Interviewer: What surface does this antibody Fv cover?

Designer: It covers several strands and a neighbouring loop of a GyrI-like small molecule binding domain-containing protein from a Clostridiales bacterium, where hydrophobic side chains lie among charged ones.

Interviewer: The target sequence is: MAKKKNPPAHPKVRFVSIAERLSVQTLHIGPYSEETENIKNLHRFAEIEGYSLIGKHHEIYLSDARKTAPGKLRTIIRQPVEKA

The starting design is: VH: QVQLVQSGAEVKKPGASVKVSCKASGYSFDIHGFHWVRQAPGQGLEWMGTIITVDGYTNYAQKFQGRVSMTRDTSTSTVYMELSSLRYEDTAVYYCAREPLITLDDGIYQNLDALDYWGQGTLVTVSS VL: QSVLTQPASVSGSPGQSITISCTGTSSDVGYLDSVSWYQQHPGKAPKLMIYEVSKRPSGVSSRFSGSKSGNTASLTISGLQAEDEADYYCFSPANEDTDVFGGGTKLTVL

In silico complex, binder last:
Amino acid sequence: MAKKKNPPAHPKVRFVSIAERLSVQTLHIGPYSEETENIKNLHRFAEIEGYSLIGKHHEIYLSDARKTAPGKLRTIIRQPVEKA
Amino acid sequence: QVQLVQSGAEVKKPGASVKVSCKASGYSFDIHGFHWVRQAPGQGLEWMGTIITVDGYTNYAQKFQGRVSMTRDTSTSTVYMELSSLRYEDTAVYYCAREPLITLDDGIYQNLDALDYWGQGTLVTVSS
Amino acid sequence: QSVLTQPASVSGSPGQSITISCTGTSSDVGYLDSVSWYQQHPGKAPKLMIYEVSKRPSGVSSRFSGSKSGNTASLTISGLQAEDEADYYCFSPANEDTDVFGGGTKLTVL
Repeated sequence: MAKKKNPPAHPKVRFVSIAERLSVQTLHIGPYSEETENIKNLHRFAEIEGYSLIGKHHEIYLSDARKTAPGKLRTIIRQPVEKA
Repeated sequence: QVQLVQSGAEVKKPGASVKVSCKASGYSFDIHGFHWVRQAPGQGLEWMGTIITVDGYTNYAQKFQGRVSMTRDTSTSTVYMELSSLRYEDTAVYYCAREPLITLDDGIYQNLDALDYWGQGTLVTVSS
Repeated sequence: QSVLTQPASVSGSPGQSITISCTGTSSDVGYLDSVSWYQQHPGKAPKLMIYEVSKRPSGVSSRFSGSKSGNTASLTISGLQAEDEADYYCFSPANEDTDVFGGGTKLTVL
């Protein structure tokens, strides 16, 4: 049985606008369970380029997991940063 | 405030191409999907395709495969739709529209397959 | 490509309720969970009224509601007003890669 991230059932559903903030980001194509290496690579990139991480990374699901095969899922992994 | 501002009306001859622009402002451009939709005079809305701006990935309606190209320029927050080999029946108003994001949890968001903001439309007339 | 069938026109009097249907095929049942509805006045861009079957964006009147049963989605407008006279479109995924609009319904308020 594979572990997967489930979107939490949240009663507050509304449209959002995300204001741009200094971040590094990458696109993950594939199952959610395979994100770990991309996250590590993203954090390593930020550190090599002289940035510190601010808080946790964000995930933006671009695909509907109910209808999209796991290997085709598209997810933006976005990490806020600041100069170290 | 989210705005989608499209390029101005165009008059083209049959066989030419047209490229319509849609400039986005008021949000982070590279995390939304965009759609192109057209409407011929007196007709309904017709879906043409989608572009995911982060990597430029596109899906086109089968009717337009081979004639449509959707691109983006993240440095200018602009999406483009180019339609080639124009015919008289391509006369229409062309709209760009944006997919919304919803919050699932702190720092976790989902694009929806819906169209929350629309450009003002661009009339493309194909005539001899 | 999938087809979403809407009545060509509906009419009602001020204060009445009306319902506009959007019917897919049996293969569309799961995709209709993503159905959205758009209002379009002449010469204007469409406006999102309902998304994900029954959810209303901020700023849309509670007179607009949506529902789904089987492969038919419905938009209901209660307390009909003159400004509700417009064209209405449903929109849904057609498959995992593409989308489709319904043919549209002209609402006349008499």

How should I read the results?

Designer: Every structure and every effect on binding is computed by a prediction model, not measured. Binder residues are marked VH or VL, and unmarked residues are the target's. Numbering is sequential along each chain, not an antibody scheme.

Interviewer: What does the first trial, VH Tyr57Arg + VH Pro100Val, do?

Designer: Predicted affinity is about unchanged, so the starting design stays. VH Val100 rests against Phe15, as the proline does. VH Arg57 trades the tyrosine's contact with Arg74 for a nearby like charge, with no evident net cost.

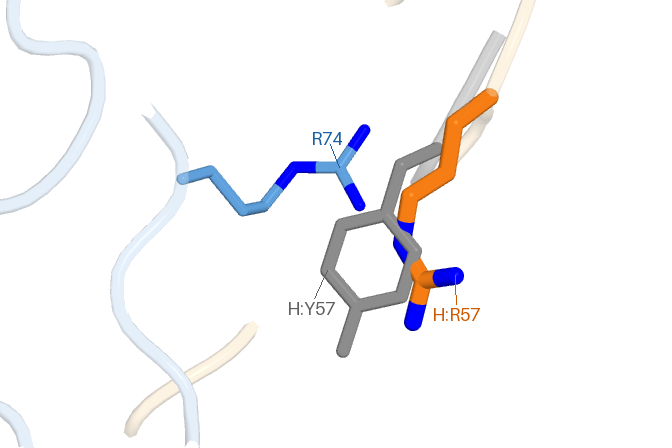
VH Tyr57Arg beside Arg74, with the old side chain gray, the new one orange and target residues blue. Throughout, dashed lines are the polar contacts of just the one model drawn; some don't hold up in repeat predictions, and the text doesn't count them.

Interviewer: What about VH Ile31Asp + VH Tyr109Leu?

Designer: This is predicted to bind better and becomes the best design so far. VH Asp31 gives up Ile18 and Ile76, still touches Ile60, and gains a salt bridge to Arg78. In CDR-H3, the smaller VH Leu109 loses Val16 and His58 but keeps Ile18, Ile60 and the backbone hydrogen bonds to Glu59 and Tyr61. The new charge pair may contribute, but neither substitution is tested alone.

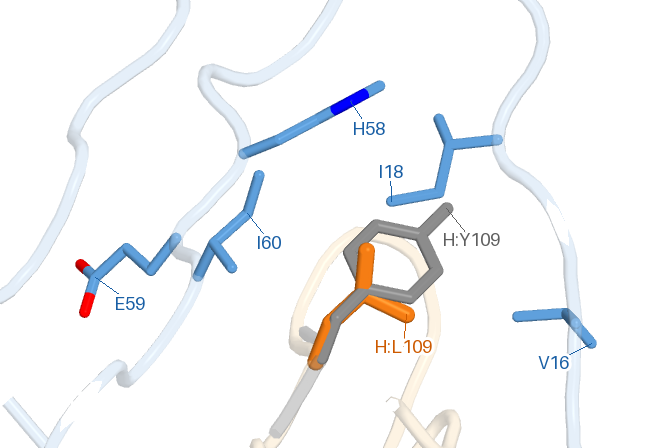
VH Tyr109Leu with Val16, Ile18, His58, Glu59 and Ile60.

Interviewer: And VH Ile108Lys + VL Asp99Tyr?

Designer: The pair is expected to hurt badly and is dropped. Beforehand, VH Ile108 lies against Tyr61 and VL Asp99 forms a salt bridge with Lys67. The variant cannot be placed reliably, so its contacts are unknown, though tyrosine cannot supply that negative charge.

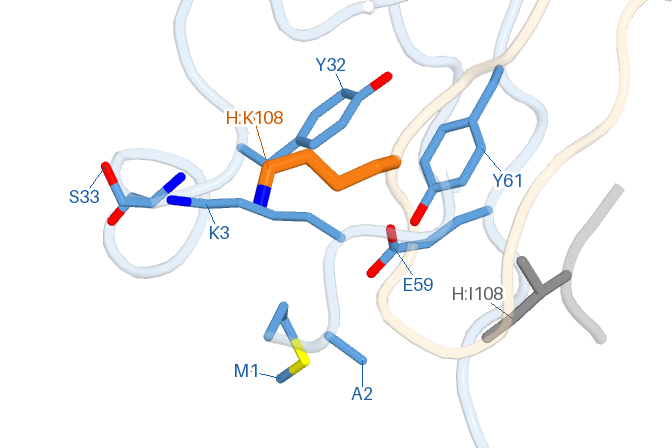
VH Ile108Lys with target residues including Glu59 and Tyr61.

Interviewer: How does VH Gly107Arg + VH Leu112Gly fare?

Designer: Predicted affinity decreases sharply, with no dependable bound structure. VH Gly107 normally bonds to the Glu59 backbone, while VH Leu112 has no consistent contact. Adding bulk at one site and flexibility at the other might disturb CDR-H3.

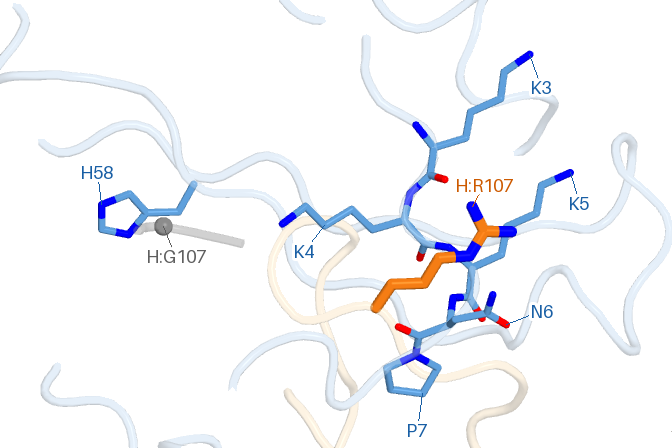
VH Gly107Arg with Lys3 through Pro7 and His58.

Interviewer: What comes of VH Tyr57His + VL Ser34Met?

Designer: They are predicted to strengthen binding, and both carry forward. VH His57 stays against Arg74 and adds a hydrogen bond to it. VL Met34 exchanges serine's hydrogen bond to Arg66 for contact with Asp64, Arg66 and Lys67. Flexible methionine plausibly suits the long carbon stems of those basic residues.

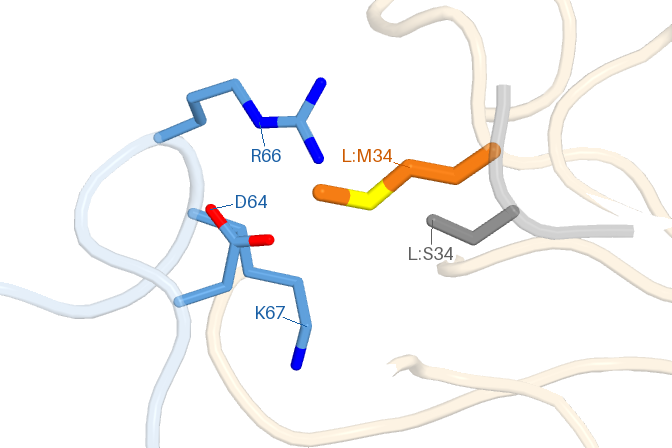
VL Ser34Met with Asp64, Arg66 and Lys67.

Interviewer: And VH His32Val + VL Glu96Phe?

Designer: That variant is predicted to bind far worse, and its position is uncertain. VH His32 only grazes Leu62, while VL Glu96 pairs with Lys72 in some models of the best design so far. An aromatic ring may suit that basic spot poorly.

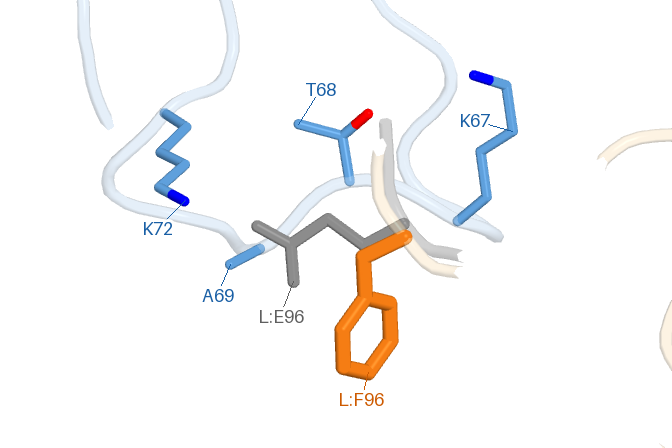
VL Glu96Phe with Lys67, Thr68, Ala69 and Lys72.

Interviewer: What about VL Met34Asp + VL Asp97Asn?

Designer: This is predicted to weaken binding and is not kept. VL Asp34 gains a salt bridge to Lys67, but sacrifices methionine's packing and sits near the like-charged Asp64. VL Asn97 loses the bridge to Lys72 and merely brushes Thr68. Either change could be responsible.

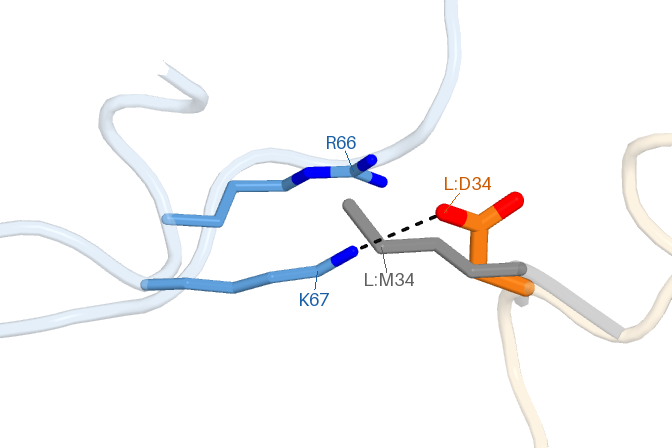
VL Met34Asp with Arg66 and Lys67.

Interviewer: What happens with VH His32Arg + VH Asp55Ser + VH Leu109Met + VL Asp97Gly?

Designer: Predicted affinity decreases greatly, and the binder sits differently. VH Ser55 meets Glu35 instead of Leu27 and Arg74, and VL Gly97 bonds to the Leu53 backbone instead of pairing with Lys72. VH Met109 retains only its backbone bond to Tyr61, and VH Arg32 finds no stable partner. Removing the acids may release the original arrangement.

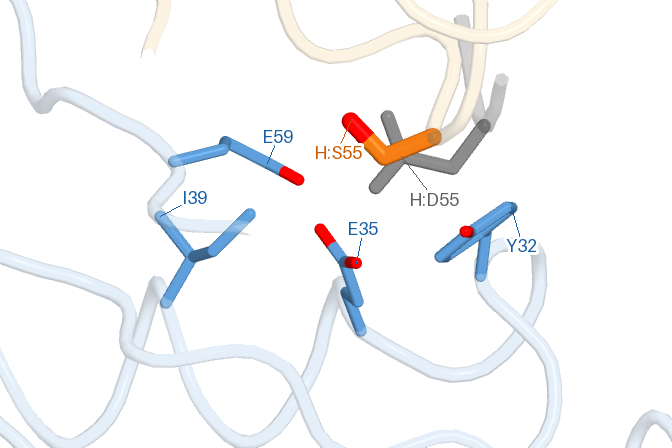
VH Asp55Ser with Tyr32, Glu35, Ile39 and Glu59.

Interviewer: And VH Asp31Met + VH Leu109Trp?

Designer: Together they are predicted to be harmless but no improvement, so neither is kept. VH Met31 loses the salt bridge but lies against Ile18, Ile60 and Arg78. VH Trp109 preserves the backbone bonds and Ile60 contact while reaching Ile18, Glu20 and His58. Extra packing may offset the missing charge pair.

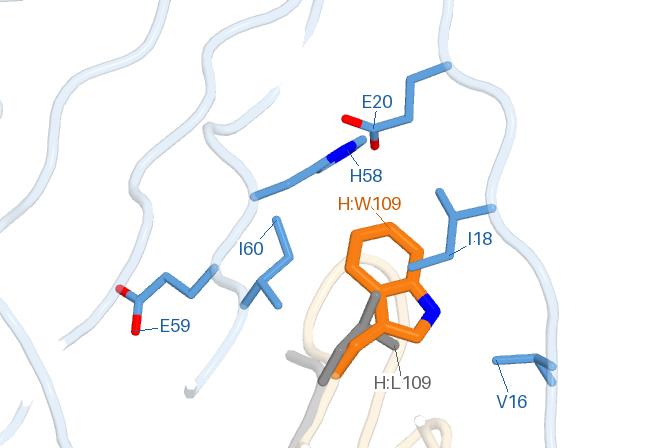
VH Leu109Trp with target residues including Ile18, Glu20, His58 and Ile60.

Interviewer: How about VH Leu101Ile + VL Leu32Phe?

Designer: They are predicted to be very harmful, leaving no trustworthy complex. VH Leu101 contacts Ile60, and VL Leu32 contacts Arg66 and Lys67. Both replacements remain hydrophobic, so shape may matter, but the contacts do not explain so large an effect.

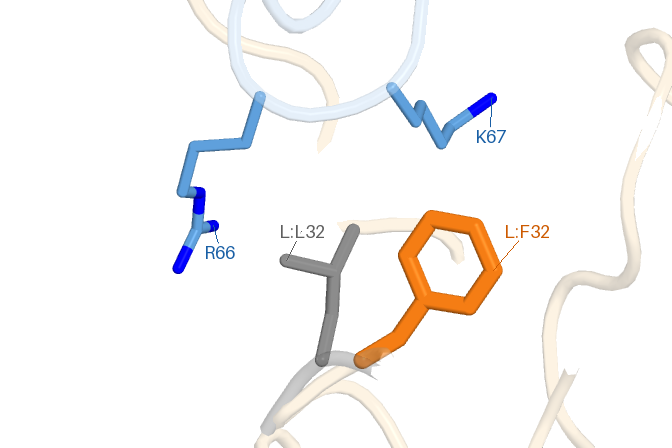
VL Leu32Phe with Arg66 and Lys67.

Interviewer: What does VH Gly107Arg + VL Glu96Ile do?

Designer: It is expected to hurt severely, and no clear placement emerges. The glycine bonded to Glu59 and the acid near Lys72 are both replaced again. That recurrence casts suspicion on both changes without isolating either.

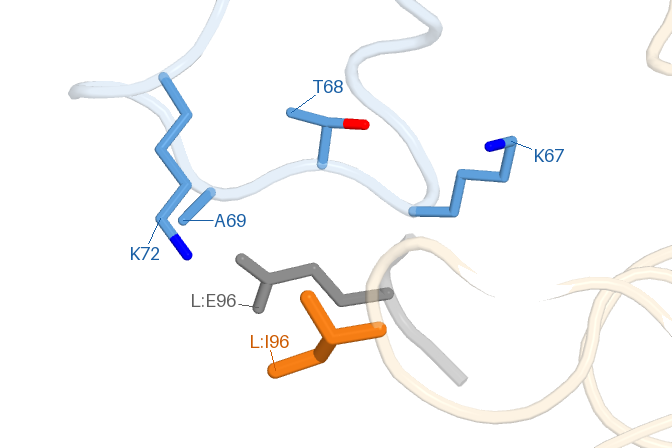
VL Glu96Ile with Lys67, Thr68, Ala69 and Lys72.

Interviewer: And VH Asp30Trp + VL Asp97Trp?

Designer: Binding is predicted to be much worse, with the new contacts unresolved. VH Asp30 can pair with Arg14, and VL Asp97 pairs with Lys72. Tryptophans remove both charges and may also crowd the interface.

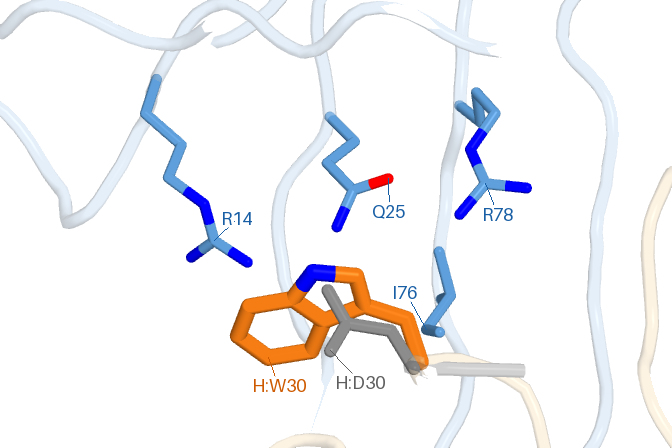
VH Asp30Trp with Arg14, Gln25, Ile76 and Arg78.

Interviewer: What about VH Leu104Val + VH Ile108Lys + VH Asp113Asn + VL Gly30Arg?

Designer: This set is expected to help and gives the new best design so far. VL Arg30 reaches the Arg66 backbone with a hydrogen bond that glycine lacks. VH Lys108 keeps Tyr61 and adds contact with Glu59, while the shorter VH Val104 nearly lets go of Tyr61. VH Asn113 holds Lys67 by a hydrogen bond instead of a salt bridge, and VL Asp99 pairs with that lysine. Credit cannot be divided, but VH Lys108 is tolerated here, which points toward VL Asp99Tyr as the problem in their shared trial.

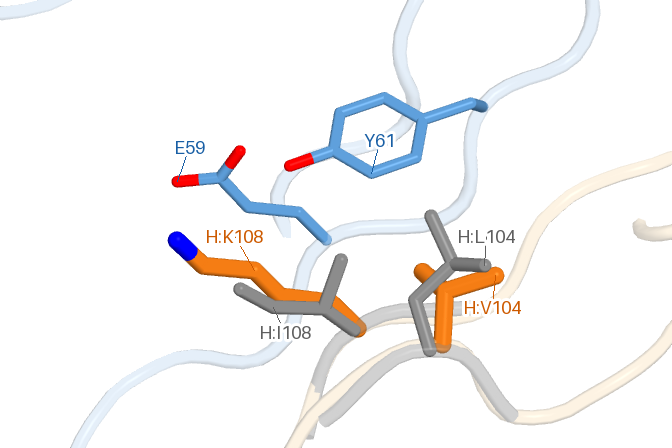
VH Ile108Lys + VH Leu104Val with Glu59 and Tyr61.

Interviewer: How does VH Ile52Thr + VH Asp55Val + VH Asn113Asp + VL Arg30Ser fare?

Designer: It is predicted to weaken binding greatly, and the modelled complex is unreliable. The substitutions affect VH Ile52 against Leu62, VH Asp55 against Leu27 and Arg74, and the new hydrogen bonds to Lys67 and Arg66. Losing the Arg74 salt bridge is one plausible cause among several.

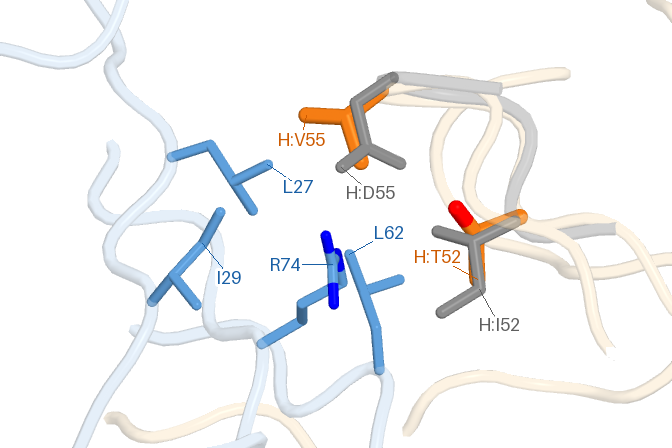
VH Asp55Val + VH Ile52Thr with Leu27, Ile29, Leu62 and Arg74.

Interviewer: And VH Asp30Thr + VH Asp106Glu?

Designer: Predicted affinity stays about level, and neither is adopted. VH position 30 now makes only glancing contacts with either side chain. VH Glu106 loses aspartate's salt bridge to Lys56, suggesting that this bridge is dispensable.

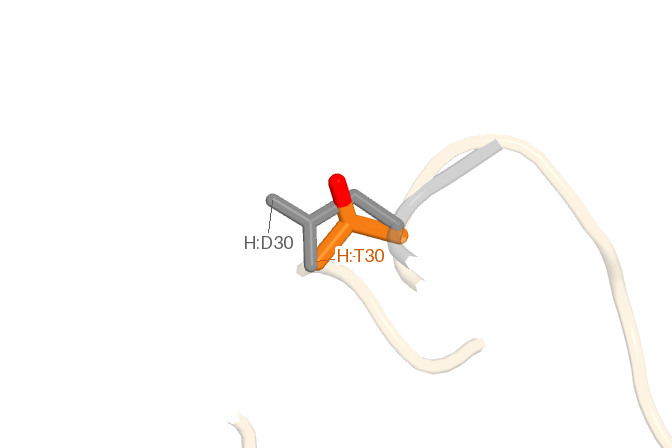
VH Asp30Thr, with no target residue close enough to be drawn.

Interviewer: What comes of VH Asp105Gly + VL Asp99Tyr?

Designer: The variant is predicted to bind far worse. VH position 105 has no lasting contact either way. VL Tyr99 touches and hydrogen bonds to Lys67, but the salt bridge is gone. Despite new hydrogen bonds elsewhere, VH Asp31 loses Ile60 and VH Ile52 loses Leu62. Both trials with this tyrosine fare poorly, suggesting the charge matters, although the glycine could also loosen CDR-H3.

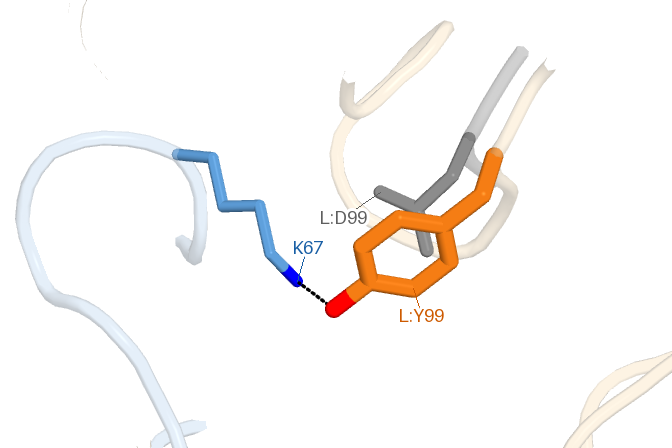
VL Asp99Tyr with Lys67.

Interviewer: How about VL Glu96Tyr + VL Thr98Tyr?

Designer: They are predicted to be strongly harmful, with no credible placement. VL Glu96 now only skims Lys67, Thr68, Ala69 and Lys72, and VL Thr98 skims Lys67. Such light contacts do not explain the result, though two large rings might not fit.

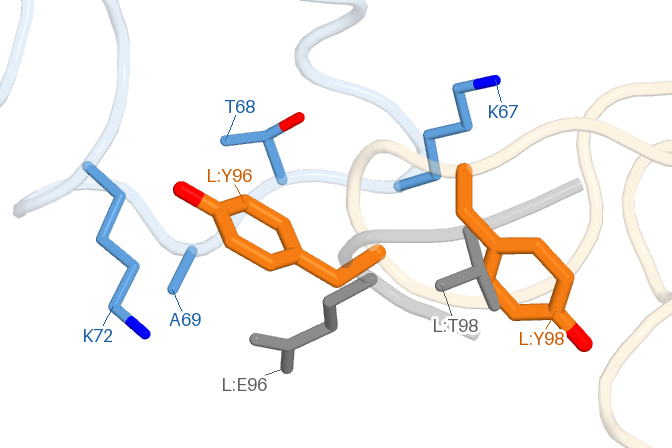
VL Glu96Tyr + VL Thr98Tyr with Lys67, Thr68, Ala69 and Lys72.

Interviewer: And VH Asp31Glu + VH His57Ser + VH Asp106Glu + VL Tyr31Asp?

Designer: Predicted affinity decreases steeply, and the binding geometry is unclear. Beforehand, VH Asp31 engages Ile60 and Arg78, VH His57 holds Arg74, VH Asp106 pairs with Lys56, and VL Tyr31 leans on Lys67. Since VH Asp106Glu appears in an earlier neutral pair, the other three are likelier causes.

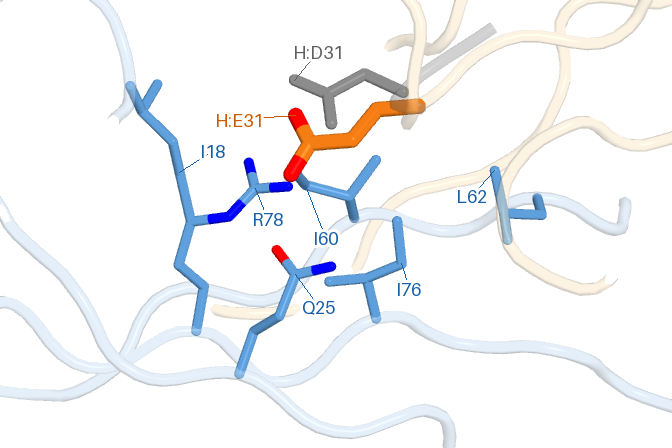
VH Asp31Glu with target residues including Ile60, Ile76 and Arg78.

Interviewer: Which design is best overall?

Designer: The one carrying VH Ile31Asp + VH Tyr57His + VH Leu104Val + VH Ile108Lys + VH Tyr109Leu + VH Asp113Asn + VL Gly30Arg + VL Ser34Met. It is predicted to bind far better than the start, with a confidently modelled interface.

Its sequence is: VH: QVQLVQSGAEVKKPGASVKVSCKASGYSFDDHGFHWVRQAPGQGLEWMGTIITVDGHTNYAQKFQGRVSMTRDTSTSTVYMELSSLRYEDTAVYYCAREPLITVDDGKLQNLNALDYWGQGTLVTVSS VL: QSVLTQPASVSGSPGQSITISCTGTSSDVRYLDMVSWYQQHPGKAPKLMIYEVSKRPSGVSSRFSGSKSGNTASLTISGLQAEDEADYYCFSPANEDTDVFGGGTKLTVL

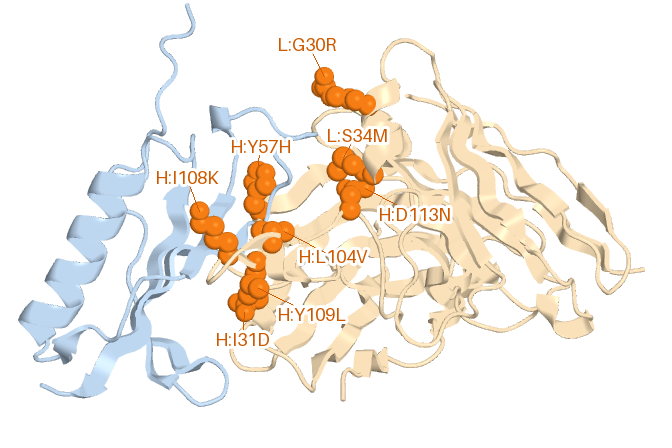
The whole final complex, with the target pale blue, the binder pale orange and side chains that differ from the start as orange spheres.

Interviewer: What does this target want from a binder?

Designer: The predictions favor a CDR-H3 whose backbone pairs with Glu59 and Tyr61 through VH Gly107, VH Leu109 and VH Asn111. Hydrophobic side chains cover the strands: VH Leu101 and VH Leu109 on Ile60, VH Ile52 on Leu62, and VH Val54 on Leu27 and Ile76.

Around that core, they favor acids facing basic residues: VH Asp55 at Arg74, VL Asp97 at Lys72 and VL Asp99 at Lys67. VH Asp31 pairs with Arg78, though methionine there serves about as well alongside VH Trp109. They also favor hydrogen bonds from VH His57 and VL Arg30, and flexible packing from VL Met34.

They argue against removing the acids at VH 55, VL 97 and VL 99, putting bulky hydrophobic residues at VL 96 to 99, or replacing VH Gly107 with arginine. Because every trial combines substitutions, each single-position preference remains an inference.